# Designing a minibinder against a YjbF family lipoprotein

The target is a YjbF family lipoprotein from Halomonas.

Target sequence: MTLRRHHATTTPKESQGRRKAVLLRCRLLTALLTGTLLAGCTSGGGFTAMGATLVAPWRAPDPADRAEALPYASLSVDTLGNEALLVMAYQAGKNGRDTFWQAADFATLQLRDGRPVVTAGFEASLLGSWQEPLAAPERYRLHAHWRDDDGREHRDVALARLECDAPRPVELPLMSKPLERCTERLHWQGGARSTNVLWRAPDTGRLWAGEVALWPDGQRLAWQVARPWPRENAPVPAP

Starting binder sequence: MELPGWLDYGNLSLSQKLKSVEEFIKMLKQYKDEIESEEEREDYERVLKRYEEWKEYLKEQIKEEEKK

Modelled complex:
């Protein structure tokens, strides 16, 4: 209701002087009221310095500046037109494979080996996601269990194909790290298709960034590690 | 009692802080069946207990604020 900030929203991405905010999430808490965009592009552009530098018209506050201000392990997350910095509140599982992240505005996220597997605090929620291995390491079934805005639960399974490039230096908010860019193509049994981007550490197999559809035709969520933590270089446990 | 520092950032209301803590407790409880070792169980119980204590503290602070 008192959103006078939008009067001055002259973000270059939305063209000079005109604003077409995805308004729902622009009213998130003060820390999250930085204008954001929906990540509909397969390139994952805004999260990597190399991938987004030429065509990054948006002027959202630099995730690095925000992460430097918070002395906790942190994850930059962009979803539903909003950007948030989440802090790690808990780590568990073999070699620390499960990490639990909390934002100031109730958004919570569990990652497993760096991949989102549970979300909470949004209107729709990922209740679980897991990979069922197949004969080849780059092929697997991806299971998703989610609850929609109406409270109805759904399940689907995708046949996944993963293709990764050679590692290259990637600029994260507070550091540079060699990561493999992997394209994940999903063919859901329900008929949908998704294309995800994952950034994988070659030495551990852990994801440090990515952009995924959380379920078929569902909420897209992009993330990147900002401030690292103890055990971030522990290897992903064998299946 | 001291809340975790990230709950003090962003100028959250007491209700927003309570909601944040409650959502995280739900996520921790969902994870309970994944715990495999005694060391991990001790860590889990310590973290969950801390969050439950923060939840109760926030409820009391809200009640005190409502008296004014």
């Amino acid at each position: 209701m008192t959103l006078r900030r939008h009067h001055a929203t002259t973000t270059p991405k939305e063209s000079q002087g005109r604003r077409k905010a995805v308004l729902l999430r622009c009213r998130l808490l003060t820390a999250l009221l930085t204008g954001t965009l929906l990540a509909g592009c397969t390139s994952g552009g805004g999260f990597t310095a190399m991938g987004a530098t030429l065509v990054a018209p948006w002027r959202a506050p630099d995730p690095a500046d925000r992460a430097e201000a918070l002395p906790y392990a942190s994850l930059s997350v962009d979803t539903l037109g909003n950007e948030a910095l989440l802090v790690m509140a808990y780590q568990a599982g073999k070699n620390g494979r499960d990490t639990f992240w909390q934002a100031a505005d109730f958004a919570t996220l569990q990652l497993r080996d760096g991949r989102p597997v549970v979300t909470a605090g949004f209107e729709a929620s990922l209740l679980g996601s897991w990979q069922e291995p197949l004969a080849a390491p780059e092929r697997y079934r991806l299971h998703a269990h989610w609850r929609d805005d109406d409270g109805r639960e759904h399940r689907d399974v995708a046949l996944a194909r993963l293709e990764c490039d050679a590692p290259r230096p990637v600029e994260l908010p507070l550091m540079s790290k060699p990561l493999e860019r992997c394209t994940e193509r999903l063919h859901w049994q329900g008929g949908a298709r998704s294309t995800n981007v994952l950034w994988r550490a070659p030495d551990t197999g852990r994801l440090w960034a990515g952009e995924v559809a959380l379920w078929p035709d569902g909420q897209r969520l992009a993330w990147q590690v900002a401030r690292p933590w103890p055990r971030e270089n522990a290897p992903v446990p064998a299946p | 009692m001291e809340l975790p520092g990230w709950l003090d950032y962003g100028n959250l209301s007491l209700s927003q802080k309570l909601k944040s803590v409650e959502e995280f407790i739900k996520m921790l409880k969902q994870y309970k069946d994944e715990i495999e070792s005694e060391e991990e169980r001790e860590d889990y119980e310590r973290v969950l207990k801390r969050y439950e204590e923060w939840k109760e503290y926030l409820k009391e602070q809200i009640k005190e604020e409502e008296k004014k």

All structures here are computer models, and every binding outcome is a prediction drawn from them, not a measurement.

## The binder's N-terminal loop

Each mutant is built on and compared with the reference, the best design so far, initially the starting binder. W6A replaces the binder's Trp6, which lies against target Tyr72, Val87 and Ala89 and hydrogen-bonds to Gln102. The mutation is predicted to weaken binding greatly. The binder repositions, with Ala6 beside target Val87, Ala103 and Ala104. New contacts to target Asp105 and Ala89 apparently cannot make up for the indole in this setting.

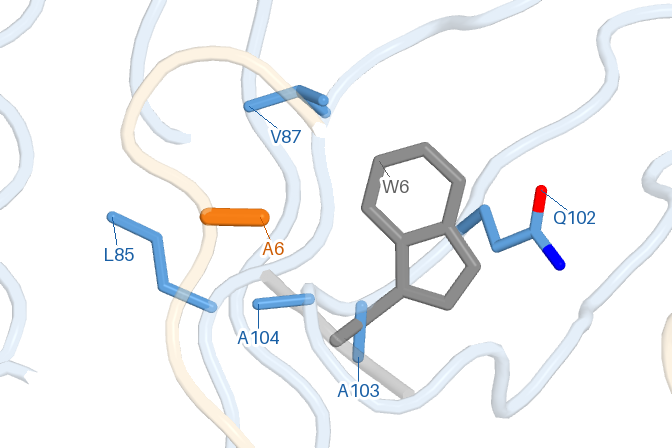
W6A near target Val87, Gln102 and Ala104, with the old binder superimposed; in close-ups the old side chain is gray, the new one orange and target residues blue. Dashes in these pictures mark polar contacts in a single prediction; the text follows the consensus of the predictions, so the two can differ.

W6F puts a smaller aromatic ring in the same place. It is computed to be unfavorable. Phe6 lacks the indole NH and makes no lasting contact with the target, so aromatic character alone seems insufficient.

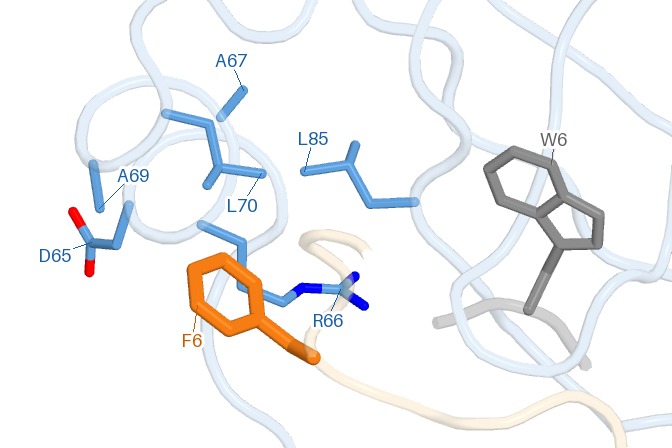
W6F with target Leu70 and Leu85, the old binder overlaid on the new pose.

## The helices against the target's strands

Y31E changes Tyr31 in the binder's first helix, which rests on target Ala92, Asp98 and Phe100 and hydrogen-bonds to Asp98 and the Gly93 backbone. This mutant is far less likely to bind, by the model, and cannot be placed reliably. Glutamate probably sacrifices the ring's packing while bringing negative charge near Asp98.

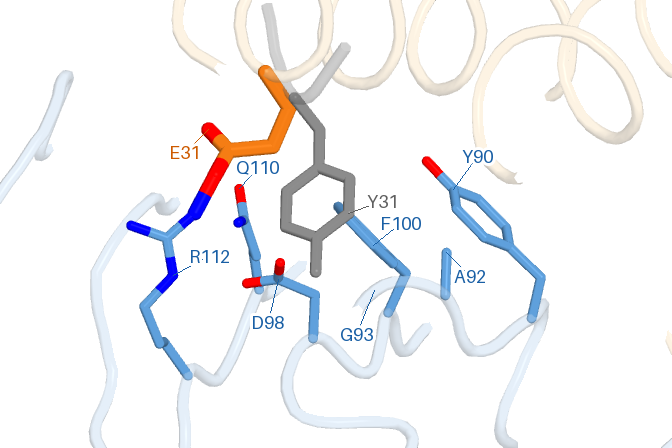
Y31E among target Ala92, Gly93, Asp98 and Phe100.

V47L enlarges Val47, in the binder's second helix, where it meets target Tyr90. Binding is predicted to weaken. Leu47 still reaches Tyr90, but the binder moves, suggesting that the longer side chain fits poorly.

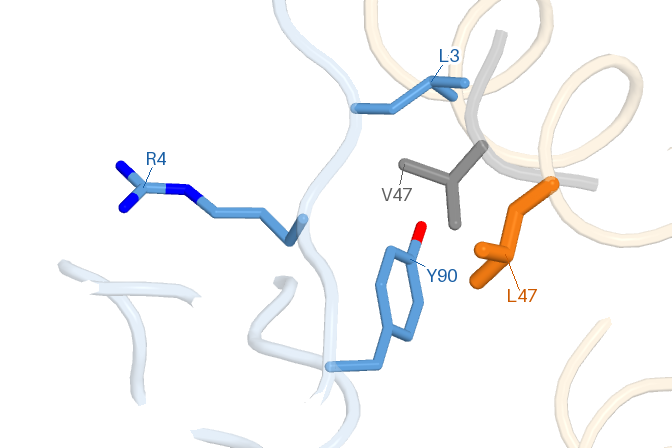
V47L beside target Tyr90.

On the same helix, E40L replaces Glu40, a hydrogen-bond partner of the target's Gly93 backbone. The change is computed to be highly unfavorable, and no dependable arrangement emerges. Leucine cannot form that bond and may leave a polar backbone group unsatisfied.

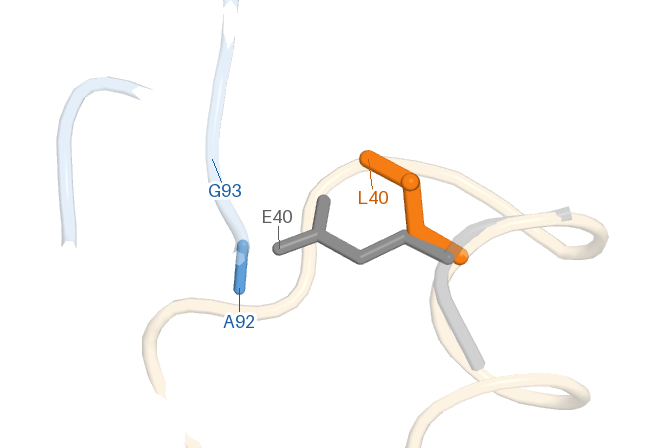
E40L near target Ala92 and Gly93, the mutant overlaid on the reference pose.

F24W expands first-helix Phe24, which nestles among target Ala89, Tyr90, Phe100, Gln102 and Thr108. The mutation is predicted to be severely damaging. The binder's placement becomes uncertain, perhaps because this enclosed site has no room for an indole.

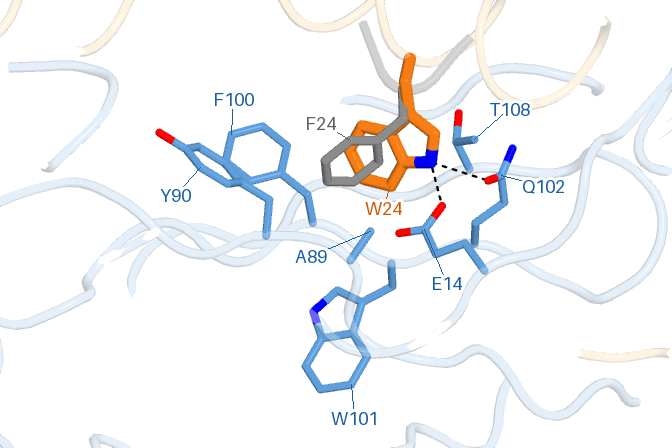
F24W amid target Ala89, Tyr90, Phe100, Gln102 and Thr108.

## The loop and the second helix

G5P alters the binder's loop at Gly5, which only grazes target Tyr72. It is predicted to strengthen binding, and this mutant becomes the reference. Pro5 lies against Tyr72, although binder Ser20 loses contact with target Phe106. Proline offers a nonpolar ring and restricts the backbone, and either property could help.

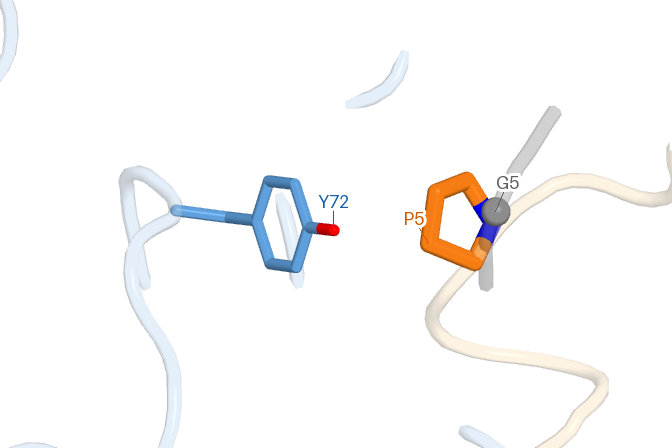
G5P next to target Tyr72.

Y51S shortens second-helix Tyr51, which leans on target Gln102 and hydrogen-bonds to it. The result is computed to be unfavorable. Ser51 keeps a hydroxyl but seems too short to reach the target. Binder Trp6 also loses its bond to Gln102, and Phe24 trades target Phe100 for Tyr90, suggesting that Tyr51 supports the surrounding interface.

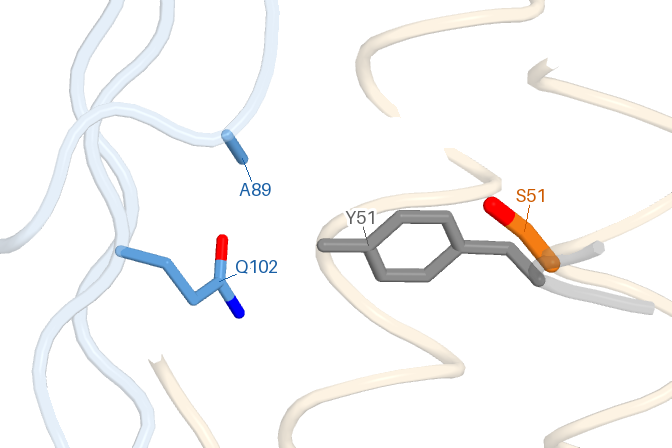
Y51S with target Ala89 and Gln102.

G10I adds a branched side chain at the binder's Gly10, a loop residue with no persistent target contact. The model makes this mutant much less likely to bind. Ile10 merely brushes target Ala103 and Asp105, the binder moves, and its Trp6 and Ser20 lose their hydrogen bonds to Gln102. The loop may need glycine's small size or backbone freedom.

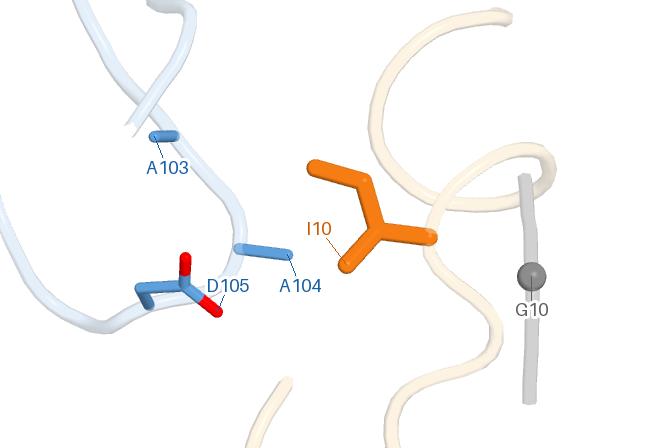
G10I near target Ala103, Ala104 and Asp105.

V47E introduces charge where binder Val47 touches target Tyr90. A large weakening of binding is predicted. Glu47 keeps the contact and binder Asp43 gains a hydrogen bond to Tyr90, while Tyr51 no longer leans on target Gln102. Partly burying a carboxylate is probably costly; together with V47L, this points to a compact, nonpolar site.

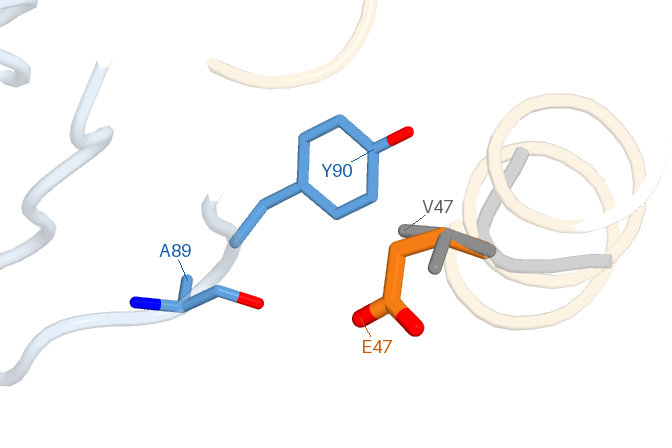
V47E beside target Ala89 and Tyr90.

## Side chains along both helices

Q30N trims first-helix Gln30, which contacts target Val118 and hydrogen-bonds to the Leu127 backbone. The mutation is predicted to be tolerated, with no clear gain, so the reference stands. Asn30 only skims both residues, implying that these interactions contribute little.

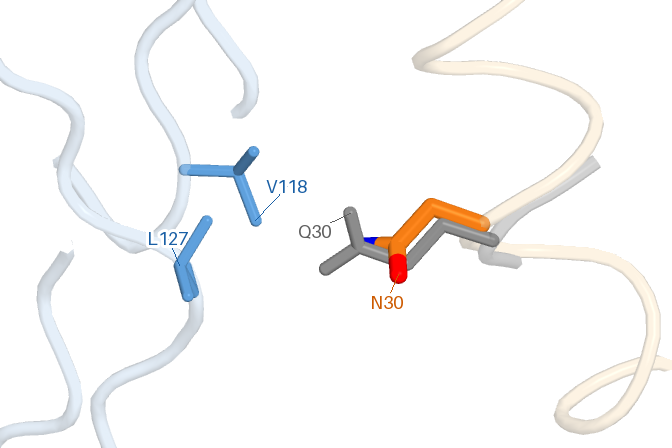
Q30N with target Val118 and Leu127.

Y44F removes the hydroxyl from binder Tyr44, whose ring meets target Tyr90. Its effect is computed to be neutral, and it is not kept. Phe44 preserves the contact, so the hydroxyl appears dispensable. Elsewhere, binder Glu34 approaches the like-charged target Asp98, and Tyr51 eases away from Gln102.

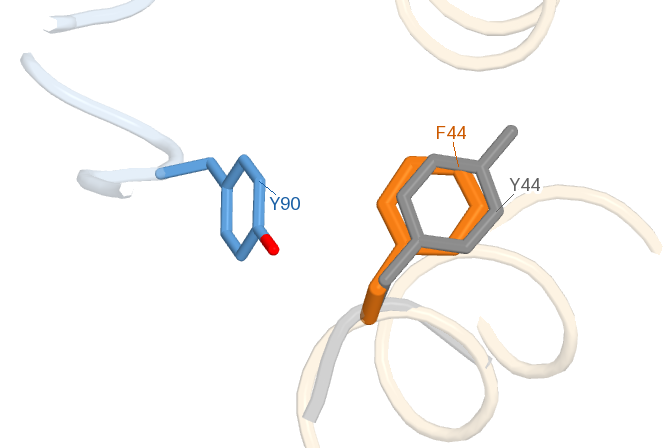
Y44F against target Tyr90.

M27Y replaces first-helix Met27, which fits among target Phe100, Thr108, Leu109, Gln110, Val118 and Thr119. The mutant is far less likely to bind, by the model, which finds no trustworthy placement. A flexible methionine can follow the contours of these strands, whereas a rigid, bulky ring probably clashes.

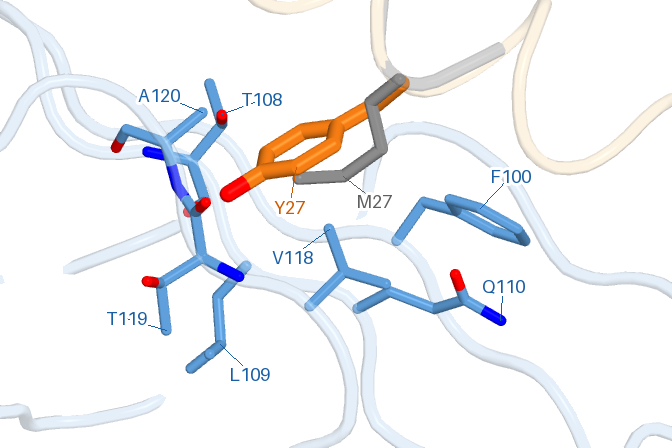
M27Y among target Phe100, Thr108, Gln110 and Val118, the mutant overlaid on the reference pose.

One helical turn earlier, E23I changes binder Glu23, which sits loosely by target Phe106, Thr108, Ala120 and Gly121. This is predicted to be advantageous, and the reference now carries G5P/E23I. Ile23 settles against Phe106 and Ala120, a largely nonpolar patch that likely suits it better than a carboxylate. The gain comes even though binder Ser20 loses a bond to the target's Ala103 backbone and Tyr51 loses its packing against Gln102.

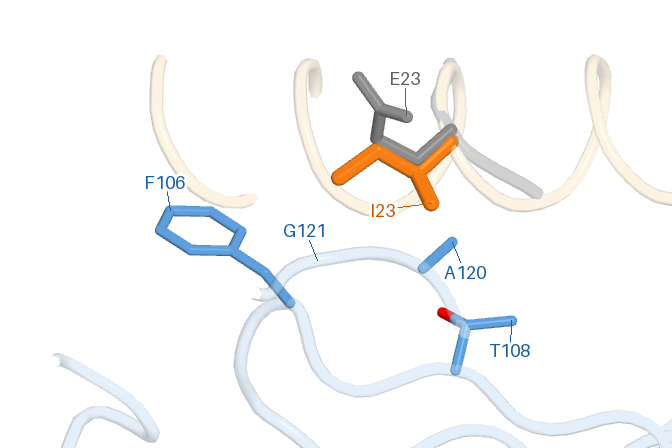
E23I with target Phe106, Thr108, Ala120 and Gly121, the old binder superimposed.

## The loop around target Gln102 and Ala104

W6A is now made in this reference, where binder Trp6 contacts target Val87 and Gln102 and hydrogen-bonds to the latter. Predicted binding is essentially unchanged, and Trp6 stays. Ala6 lies against target Gln102 and Ala103. The contrast with the earlier W6A mutant suggests that Pro5, Ile23 or both reduce reliance on the indole: a mutation's effect depends on its background.

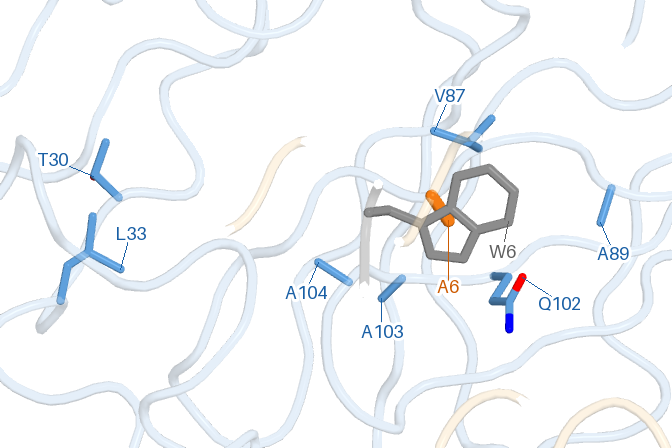
W6A near target Val87, Gln102, Ala103 and Ala104.

G10I is also repeated, with binder Gly10 now lightly touching target Ala104. It is computed to be unfavorable, though less severely than before. Ile10 rests on Ala104, and binder Tyr9 gains target Pro71 and Tyr72, but Trp6 and Tyr51 lose their hydrogen bonds to Gln102. In both backgrounds, isoleucine seems to disturb the bonding around that glutamine.

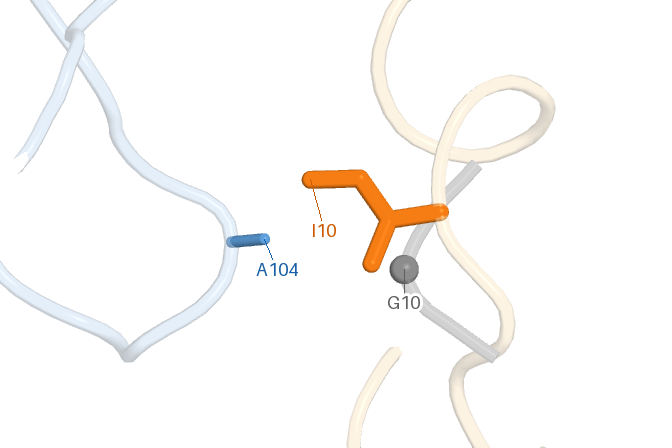
G10I beside target Ala104, the old binder overlaid on the new pose.

W6M swaps the binder's indole, with its Val87 and Gln102 contacts on the target, for a flexible chain. The change is predicted to be very damaging. Met6 touches only Gln102, the binder reorients, and its Gln30 loses the bond to target Leu127. Since alanine is tolerated in this background, losing the indole cannot be the whole reason, and the contacts leave the difference unexplained.

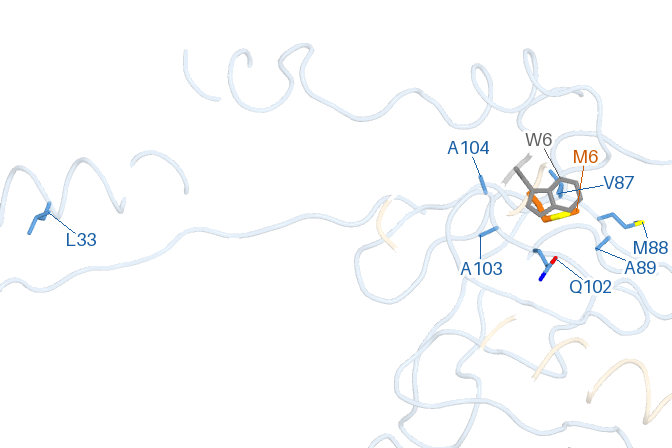
W6M with target Val87, Ala89 and Gln102.

## The first helix beside target Arg112

E34Q neutralizes binder Glu34, which forms a salt bridge with target Arg112. Predicted binding holds about level, and the reference is retained. Gln34 hydrogen-bonds to the same arginine, so a polar partner appears sufficient.

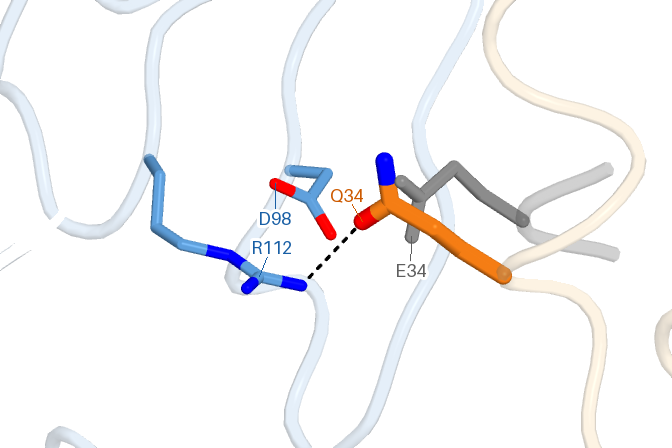
E34Q near target Asp98 and Arg112.

## What the target wants from a binder

The best design carries G5P/E23I. It is predicted to bind far better than the starting binder, and its interface is modeled with confidence.

Final binder sequence: MELPPWLDYGNLSLSQKLKSVEIFIKMLKQYKDEIESEEEREDYERVLKRYEEWKEYLKEQIKEEEKK

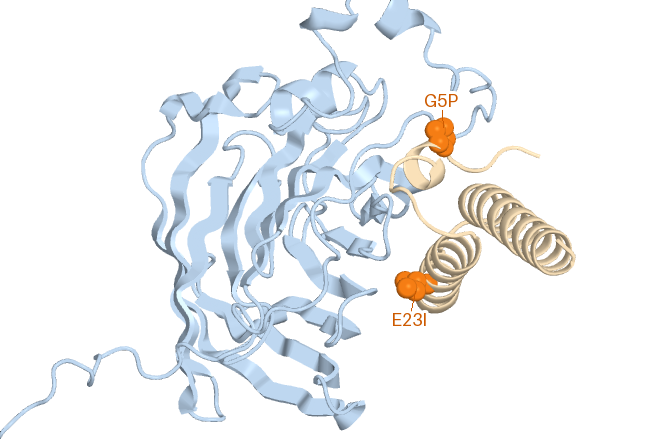
The whole final complex, with the target pale blue, the binder pale orange and side chains that differ from the start as orange spheres.

The predictions favor a binder whose first helix fits closely against the target's strands. Phe24 and Met27 supply nonpolar packing around target Phe100 and Thr108, Tyr31 combines a ring with hydrogen bonds to Gly93 and Asp98, and Ile23 extends the nonpolar surface to Phe106 and Ala120. On the second helix, they favor compact Val47 against target Tyr90, Glu40 bonding to the Gly93 backbone, and Tyr51 reaching Gln102.

In the binder's loop, the model prefers proline at position 5, although its contact with target Tyr72 does not persist in the final complex, and glycine at 10. Tryptophan is the safest choice at 6, with alanine tolerated only in the improved background. There is more latitude at binder positions 30 and 34, which accept neutral amides, and at 44, where either tyrosine or phenylalanine serves.

The predictions argue against larger rings at binder positions 24 and 27, negative charge at 31 or 47, extra bulk at 10 or 47, phenylalanine or methionine at 6, and side chains at 40 or 51 that cannot make the hydrogen bond to the target.